# Substitutions in a minibinder against a halobacterial DUF7344 protein

The target was a DUF7344 domain-containing protein from Halobacteria.

Target sequence: MSQTLTEFTDDLPRIADLTETERHTLLRDDRRRLVLDVFAERPSTVTLSEVATEIDAREGGYDADSDAVERVEVSLHHTHLPKMDELGVLSYRPETHHIVQ

Starting binder, 87 residues: MKLSEEEIKKLKEKGIEDYLEYFGIDEEDFSKDSYLSLLAQALVAAKKKKDPKFEKYKEIYKKYRDDVIEYAKKYGYDYLIEYLNKI

Folding the sequences together gives this model.
């Protein structure tokens, strides 16, 4: 419990530094919220594929077809991770698919 | 290399926005600079789904083939590169 709070607190200044408009932009999309949740729960998650797999599972992926994780990856790569990087809450390296929080 | 606005309009006329929805991409969040990458992803998906729009996207892709493949190499889309080389 305290280890998780400490890790989340280390990330809170980046989110806390956002304006109200920026925070709304960040949090209005369900998948962007799920990315933040994944990193809060699994700070060692570092690749696009790992995050997409976890998001798919949380979106009810028990019945997911073989393409469901790929669809999540595409949306994360093209919109969500670049937006979150632009807002400064994470760093996304699109060339390697690595995410640094 | 980026597609011109005229070329983006042609892709929209050919239904590329169906693939924004298929991938769950909110158009408000989607960069005009990313339409070449979307085209590559849509080509692969359209072929897998036997979507007749595949032939329309293939025509546009042939014009930008080298740029799309170079983008895929730069951004680590290994599975796309194998497939795109076969088209």
């Amino acid at each position: 419990m305290s280890q998780t709070l400490t890790e989340f607190t280390d990330d809170l200044p980046r989110i806390a530094d956002l304006t109200e408009t920026e925070r709304h932009t960040l949090l209005r999309d369900d998948r962007r919220r799920l990315v933040l949740d994944v990193f809060a729960e699994r700070p060692s998650t570092v690749t696009l594929s790992e995050v997409a797999t976890e998001i798919d599972a949380r979106e009810g992926g028990y019945d997911a077809d073989s393409d469901a994780v790929e669809r999540v990856e595409v949306s994360l790569h093209h919109t969500h991770l670049p937006k979150m990087d632009e807002l400064g809450v994470l760093s996304y390296r699109p060339e390697t698919h690595h995410i640094v929080q | 290399m980026k597609l011109s606005e005229e070329e983006i309009k042609k892709l929209k006329e050919k239904g590329i926005e169906d693939y924004l929805e298929y991938f769950g991409i909110d158009e408000e969040d989607f960069s005009k600079d990313s339409y070449l990458s979307l085209l590559a992803q849509a080509l692969v998906a359209a072929k897998k789904k036997k979507d007749p729009k595949f032939e329309k996207y293939k025509e546009i892709y042939k014009k930008y083939r080298d740029d799309v493949i170079e983008y895929a190499k730069k951004y680590g889309y290994d599975y796309l590169i194998e497939y795109l080389n076969k088209i």

Every structure and binding outcome here came from prediction, and none was measured.

1. We began with Glu28Asp, in a binder loop where the glutamate formed a salt bridge with the target's Arg28. With this substitution, the binder was predicted to hold the target about as firmly. The shorter aspartate only grazed Arg28, which suggested that this bridge contributed little. The starting design remained the parent, the best design so far.

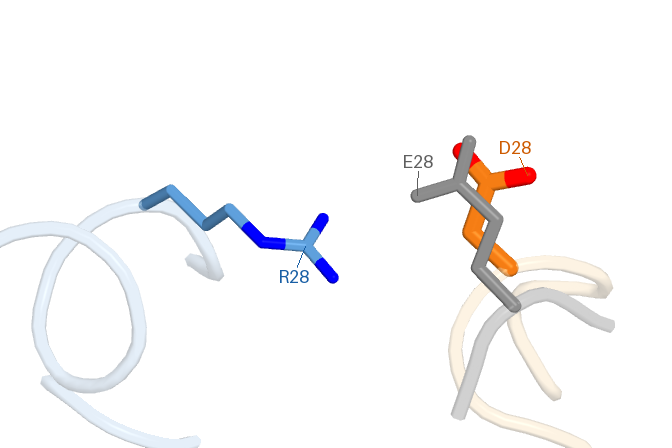
Glu28Asp beside target Arg28, with the old side chain in gray, the new one in orange and target residues in blue. In every panel, a dashed line is a polar contact in that particular model; only those that persist from model to model count as bonds in the text.

2. Tyr22Thr replaced a tyrosine in the binder's second helix that lay against the target's Arg71 and hydrogen-bonded to it. Once it was introduced, the predicted interaction weakened, and the variant could not be placed reliably. Threonine kept a hydroxyl but probably lacked the reach and flat face to support an arginine. Tyr22 stayed.

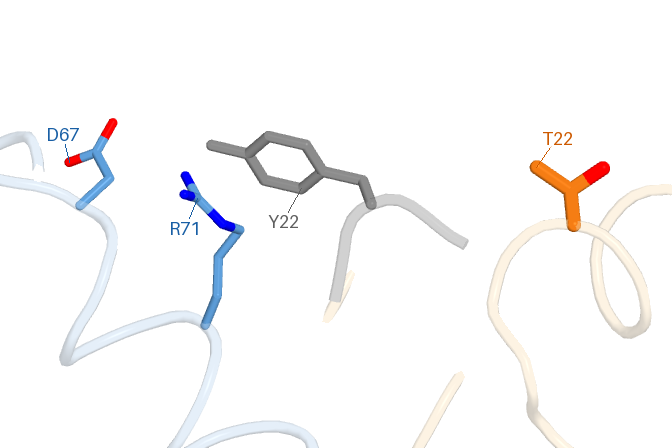
Tyr22Thr laid onto the parent's pose, with target Asp67 and Arg71.

3. Next came Gln41Glu + Tyr83Arg. Gln41, in the binder's third helix, rested on the target's Val74, while Tyr83, in the fifth, had no consistent contact. The predicted effect on affinity was beneficial. Glu41 still rested on Val74, and Arg83 formed a salt bridge with the target's Glu70. The binder's Lys48 gave up its own bridge to Glu70 and settled against the target's Asp67, while the links from Asp26 to target Arg28 and from Ser37 to target His78 disappeared. The new charge pair may have helped, but this variant could not apportion the credit. It became the parent.

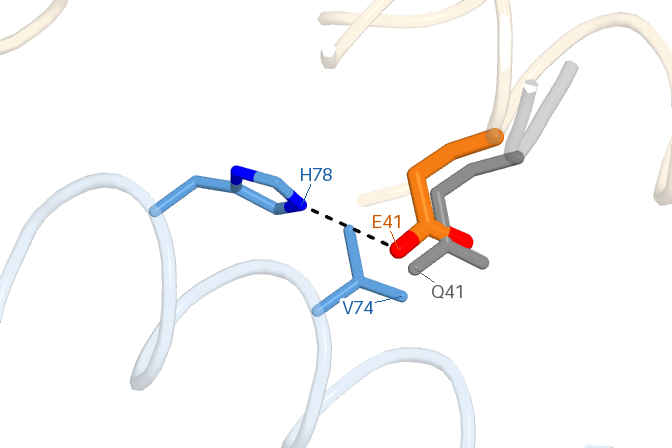
Gln41Glu with target Val74 and His78.

4. Tyr75Gly removed a ring in the binder's fourth helix that leaned on the target's Pro94 and Glu95. Following this substitution, the target was expected to be bound about as well as by the parent. Glycine made a backbone hydrogen bond to the target's His77, so either the ring added little or that bond compensated. We kept the parent.

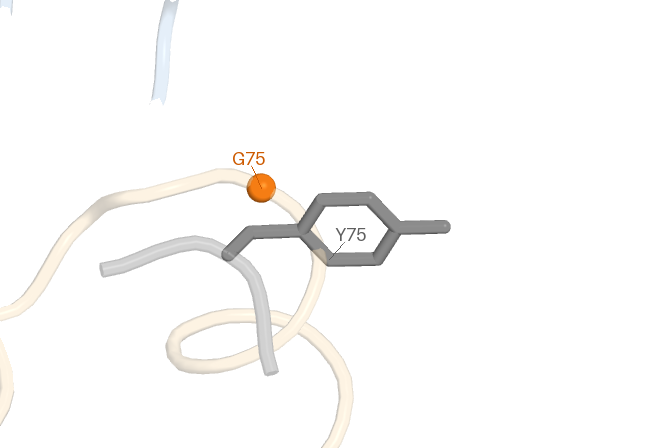
Tyr75Gly, with the old binder laid onto the new pose.

5. Phe23Val altered a second-helix residue that packed against the target's Arg71 and Val74 and bonded through its backbone to Arg31. When it was introduced, the modelled complex was about as tight. Valine preserved all those contacts, so a smaller hydrophobic group apparently sufficed. Elsewhere, the binder's Ser37 and Leu38 engaged target His78, while Lys48 and Tyr75 lost packing. Phe23 was retained.

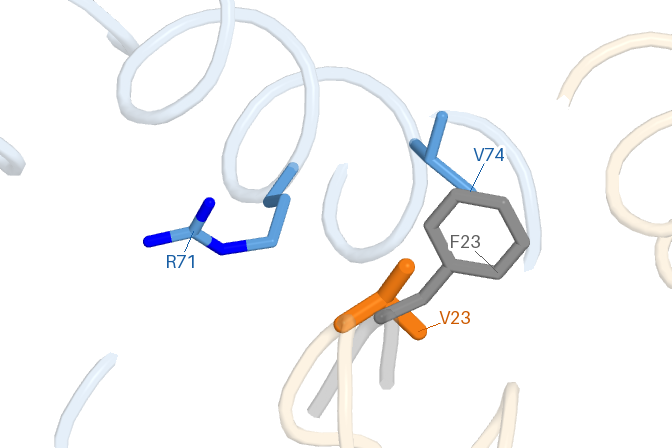
Phe23Val with target Arg71 and Val74.

6. Tyr22Asp returned to the binder tyrosine lying on the target's Arg71. Under this substitution, predicted affinity moved sharply downward, and no dependable pose emerged. An acid might seem a natural partner for arginine, but aspartate, like threonine, was short and had no ring. The likely need was for a broad packing surface, and the parent stood.

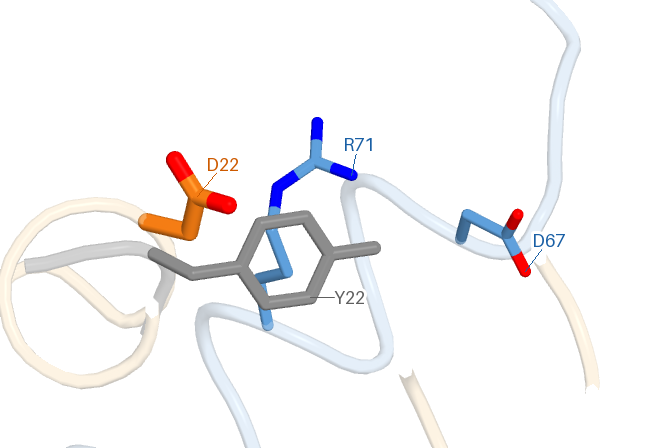
Tyr22Asp with target Asp67 and Arg71.

7. Tyr77Leu changed a binder loop residue that hydrogen-bonded to the target's His77 and packed against both His77 and His97. With leucine there, the binder was predicted to hold the target more firmly. Leucine kept only the packing on His77, but the binder's Tyr71 now met the target's His78. Perhaps the smaller side chain let this region sit closer. The variant became the parent.

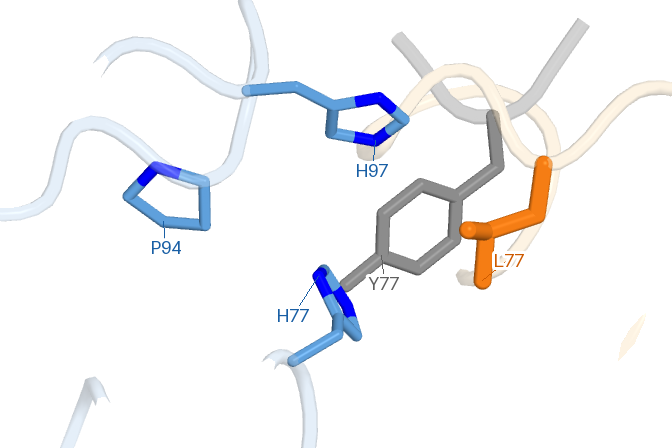
Tyr77Leu with target His77, Pro94 and His97.

8. Glu41Val replaced the binder glutamate, which in this parent packed against the target's Val74 and His78 and hydrogen-bonded to His78. Once it was introduced, the predicted interaction weakened greatly, leaving the pose uncertain. Valine offered a hydrophobic partner for Val74 but no carboxylate for the histidine, a plausible cause of the loss. Glu41 stayed.

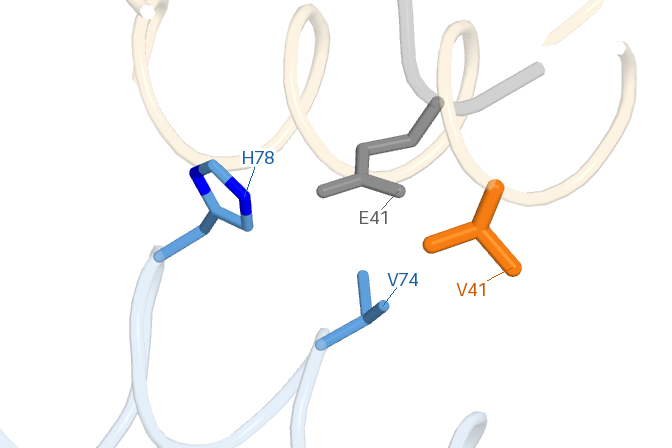
Glu41Val laid onto the parent's pose, with target Val74 and His78.

9. Then came Tyr75Lys + Leu77Tyr. The binder's Tyr75 lay against target His77, Pro94 and Glu95, with a backbone hydrogen bond to His97, and Leu77 touched His77. The expected effect on affinity was detrimental. Lys75 found no lasting contact, and Tyr77 merely brushed Pro94. The binder's Tyr71 left His78 and Lys48 shifted toward Glu70, while Tyr79 picked up His77 and His97. Undoing the helpful leucine probably contributed, so lysine's share was unclear. Neither substitution was kept.

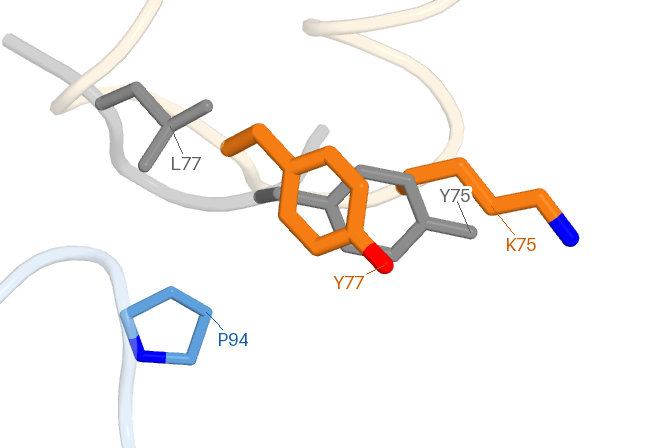
Tyr75Lys + Leu77Tyr near target Pro94, with the old binder laid onto the new pose.

10. In Lys48Arg + Lys74Phe, the first lysine, in the binder's third helix, packed and formed a salt bridge with target Asp67. The second, in the fourth helix, grazed target Glu95. Following these substitutions, the target was predicted to be bound worse than by the parent. Yet Arg48 bridged both Asp67 and Glu70, the binder's Tyr79 gained packing on Glu70, and Phe74 still grazed Glu95. The contacts did not explain the decline, and neither substitution could be singled out. The parent stood.

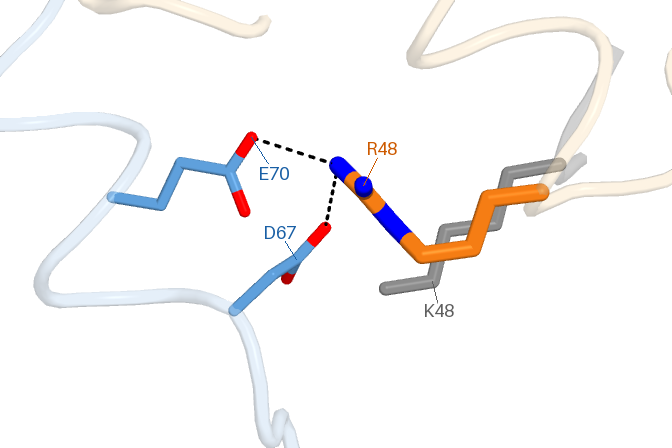
Lys48Arg with target Asp67 and Glu70.

11. Tyr75Glu put an acid in place of the binder ring spanning target His77, Pro94 and Glu95. When it was introduced, the modelled complex was tighter. Glutamate kept the packing on His77 and the backbone bond to His97, and added a hydrogen bond to His77, although the binder's Lys48 lost its packing on Asp67. A carboxylate can accept a hydrogen bond from histidine and apparently offered more than the dispensable ring had. This variant became the parent.

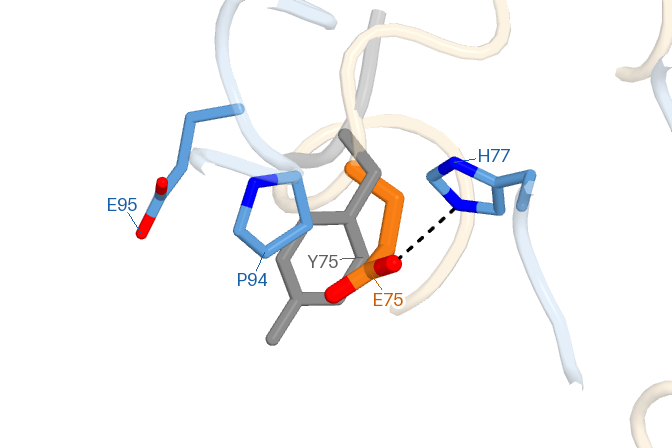
Tyr75Glu with target His77, Pro94 and Glu95.

12. Glu41Pro again replaced the binder residue that rested on target Val74 and bonded to His78. Under this substitution, predicted affinity moved far downward, with no trustworthy placement of the binder. Like valine, proline lacked the carboxylate, and it may also have distorted the third helix. We kept Glu41.

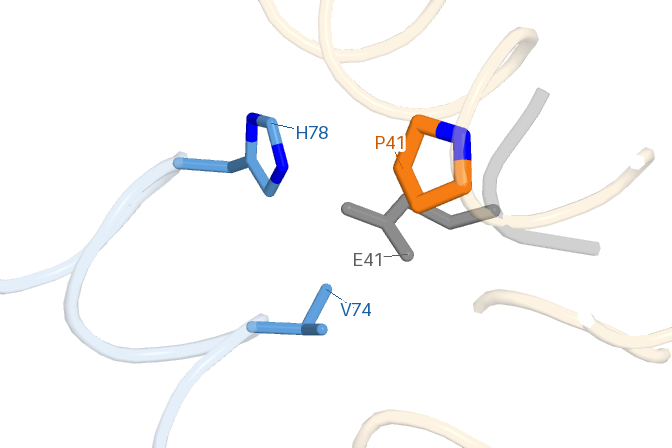
Glu41Pro with target Val74 and His78.

13. Tyr35Trp enlarged a residue in the binder's third helix that had no regular contact with the target. With it, the binder was predicted to hold the target more firmly. Tryptophan made no regular contact either, but nearby Ser37 now packed against the target's His78. The effect was presumably indirect, perhaps through the seating of this helix. The variant became the parent.

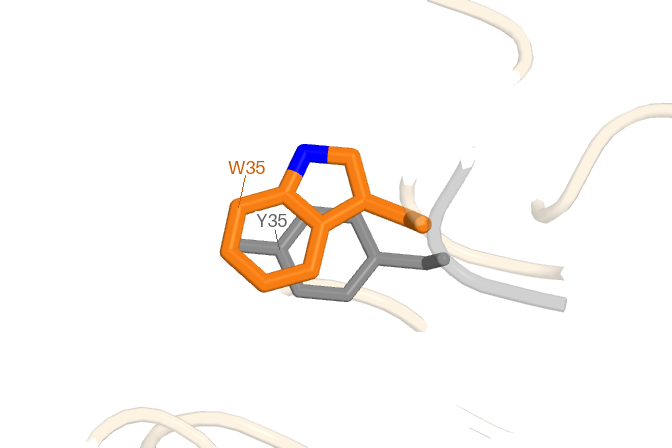
Close-up of Tyr35Trp in the binder.

14. Glu41Gln restored the binder's original amide in place of the acid contacting target Val74 and His78. Once it was introduced, the predicted interaction weakened greatly, and the pose became unreliable. Glutamine has nearly the same shape as glutamate, so the carboxylate itself seemed to matter, at least in this parent. That reading also fitted valine and proline. Glu41 stayed.

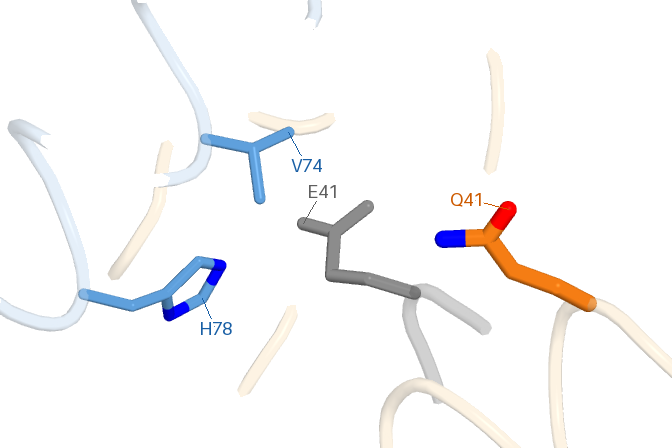
Glu41Gln laid onto the parent's pose, with target Val74 and His78.

15. Glu28Gln + Gly76Phe changed two binder loops. Glu28 formed a salt bridge with target Arg28, and Gly76 lightly touched target Glu95 and His97. The predicted effect on affinity was strongly detrimental. Gln28 still packed and hydrogen-bonded with Arg28, and Phe76 lay on Glu95, but the binder's Gly24 lost its backbone bond to target His80. Aspartate's earlier tolerance at 28 hinted that crowding or strain at 76 was responsible, though the lost charge could also have mattered. Both were discarded.

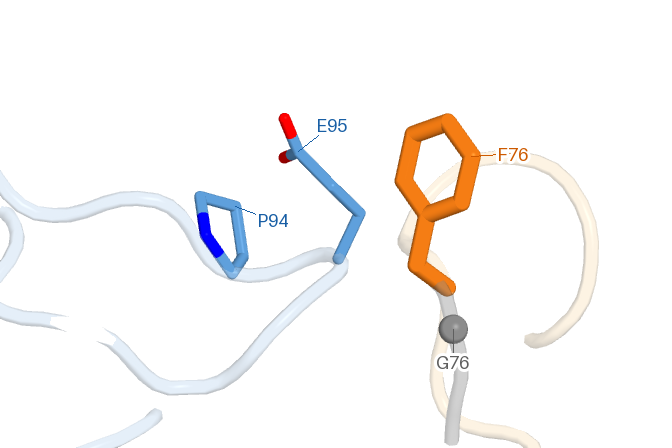
Gly76Phe near target Pro94 and Glu95, with the old binder laid onto the new pose.

16. Glu75Arg reversed the charge of the binder residue that hydrogen-bonded to target His77, packed on His77 and Pro94, and made a backbone bond to His97. Following this substitution, the target was expected to be bound far worse than by the parent. Arginine kept Pro94 but bonded to the backbone of His77 instead. The binder's Gly76 took over the bond to His97, and Gly24 lost its bond to His80. Together with the lysine variant, this suggested that positive charge suited the site poorly. Glu75 was retained.

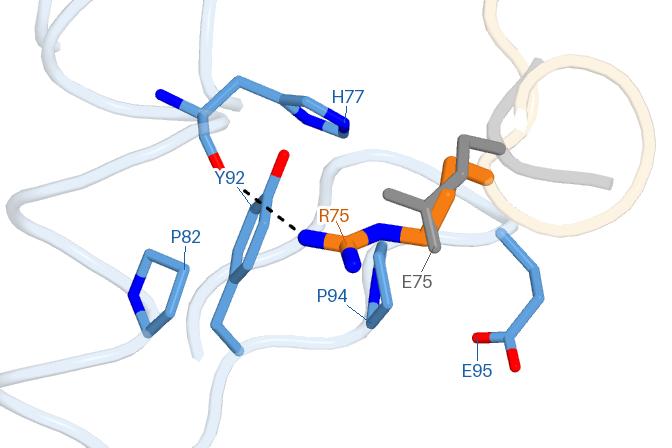
Glu75Arg with target His77, Pro82, Tyr92, Pro94 and Glu95.

17. Ser37Leu enlarged a small residue in the binder's third helix that sat against target His78. When it was introduced, the modelled complex was much weaker. The binder shifted, and leucine had no stable contact. The binder's Phe23, Gly24 and Ile25 lost their respective links to target Arg31, His80 and Thr79. Its Met1 landed on His77 and Pro94, and its Glu6 came close to the like-charged Glu70. There was probably no room for leucine beside His78, and the parent stood.

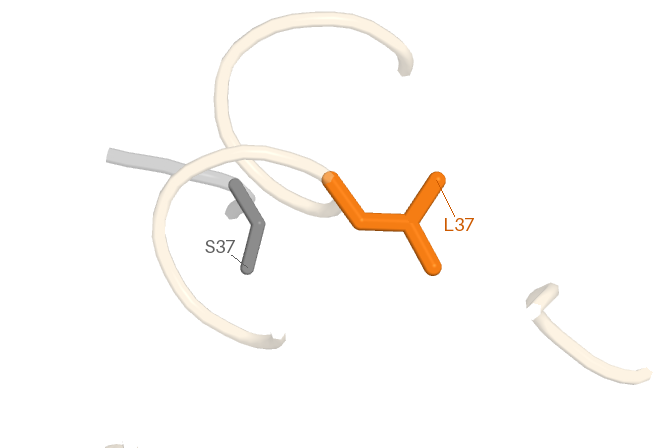
Ser37Leu, with the old binder laid onto the new pose.

The best design overall was therefore variant 13, carrying Tyr35Trp + Gln41Glu + Tyr75Glu + Tyr77Leu + Tyr83Arg. It was predicted to bind far better than the starting design, with a confidently modelled interface.

Final binder: MKLSEEEIKKLKEKGIEDYLEYFGIDEEDFSKDSWLSLLAEALVAAKKKKDPKFEKYKEIYKKYRDDVIEYAKKEGLDYLIERLNKI

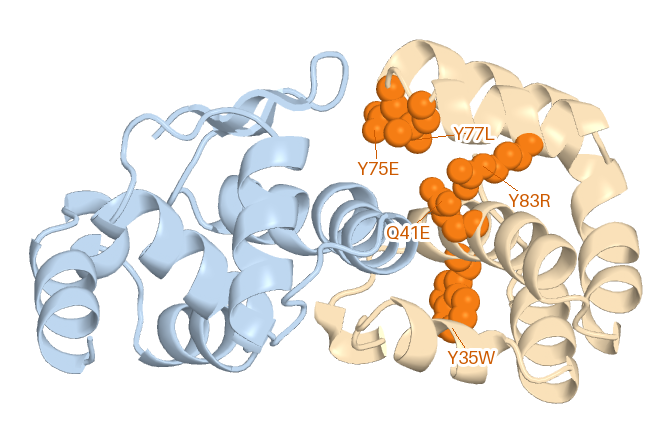
The whole final complex, with the target in pale blue, the binder in pale orange and the side chains that differ from the start as orange spheres.

So what did this target want? The predictions favored a binder built around the target helix bearing Arg71, Val74, His77 and His78. Facing His78, they favored glutamate at binder position 41 and a small serine at 37, with Tyr71 also bonding there. Facing His77, they favored glutamate at 75 and leucine at 77. Arg71 called for tyrosine at 22, beside a hydrophobic residue at 23 that could be phenylalanine or valine. Tryptophan at 35 appeared to help indirectly.

Around that core, the favored model paired binder Lys48 and Arg83 with target Asp67 and Glu70, and binder Glu28 and Asp29 with the target's Arg28 and Arg32 patch. The backbones of binder Phe23 and Gly24 bonded to Arg31 and His80, and Ile25 covered target Ser75 and Thr79. These contacts were less directly tested.

The predictions argued against short polar residues at 22, loss of the carboxylate at 41, bulk at 37 and positive charge at 75. More tentatively, since it was tried only in combination, they also disfavored a large ring in place of Gly76.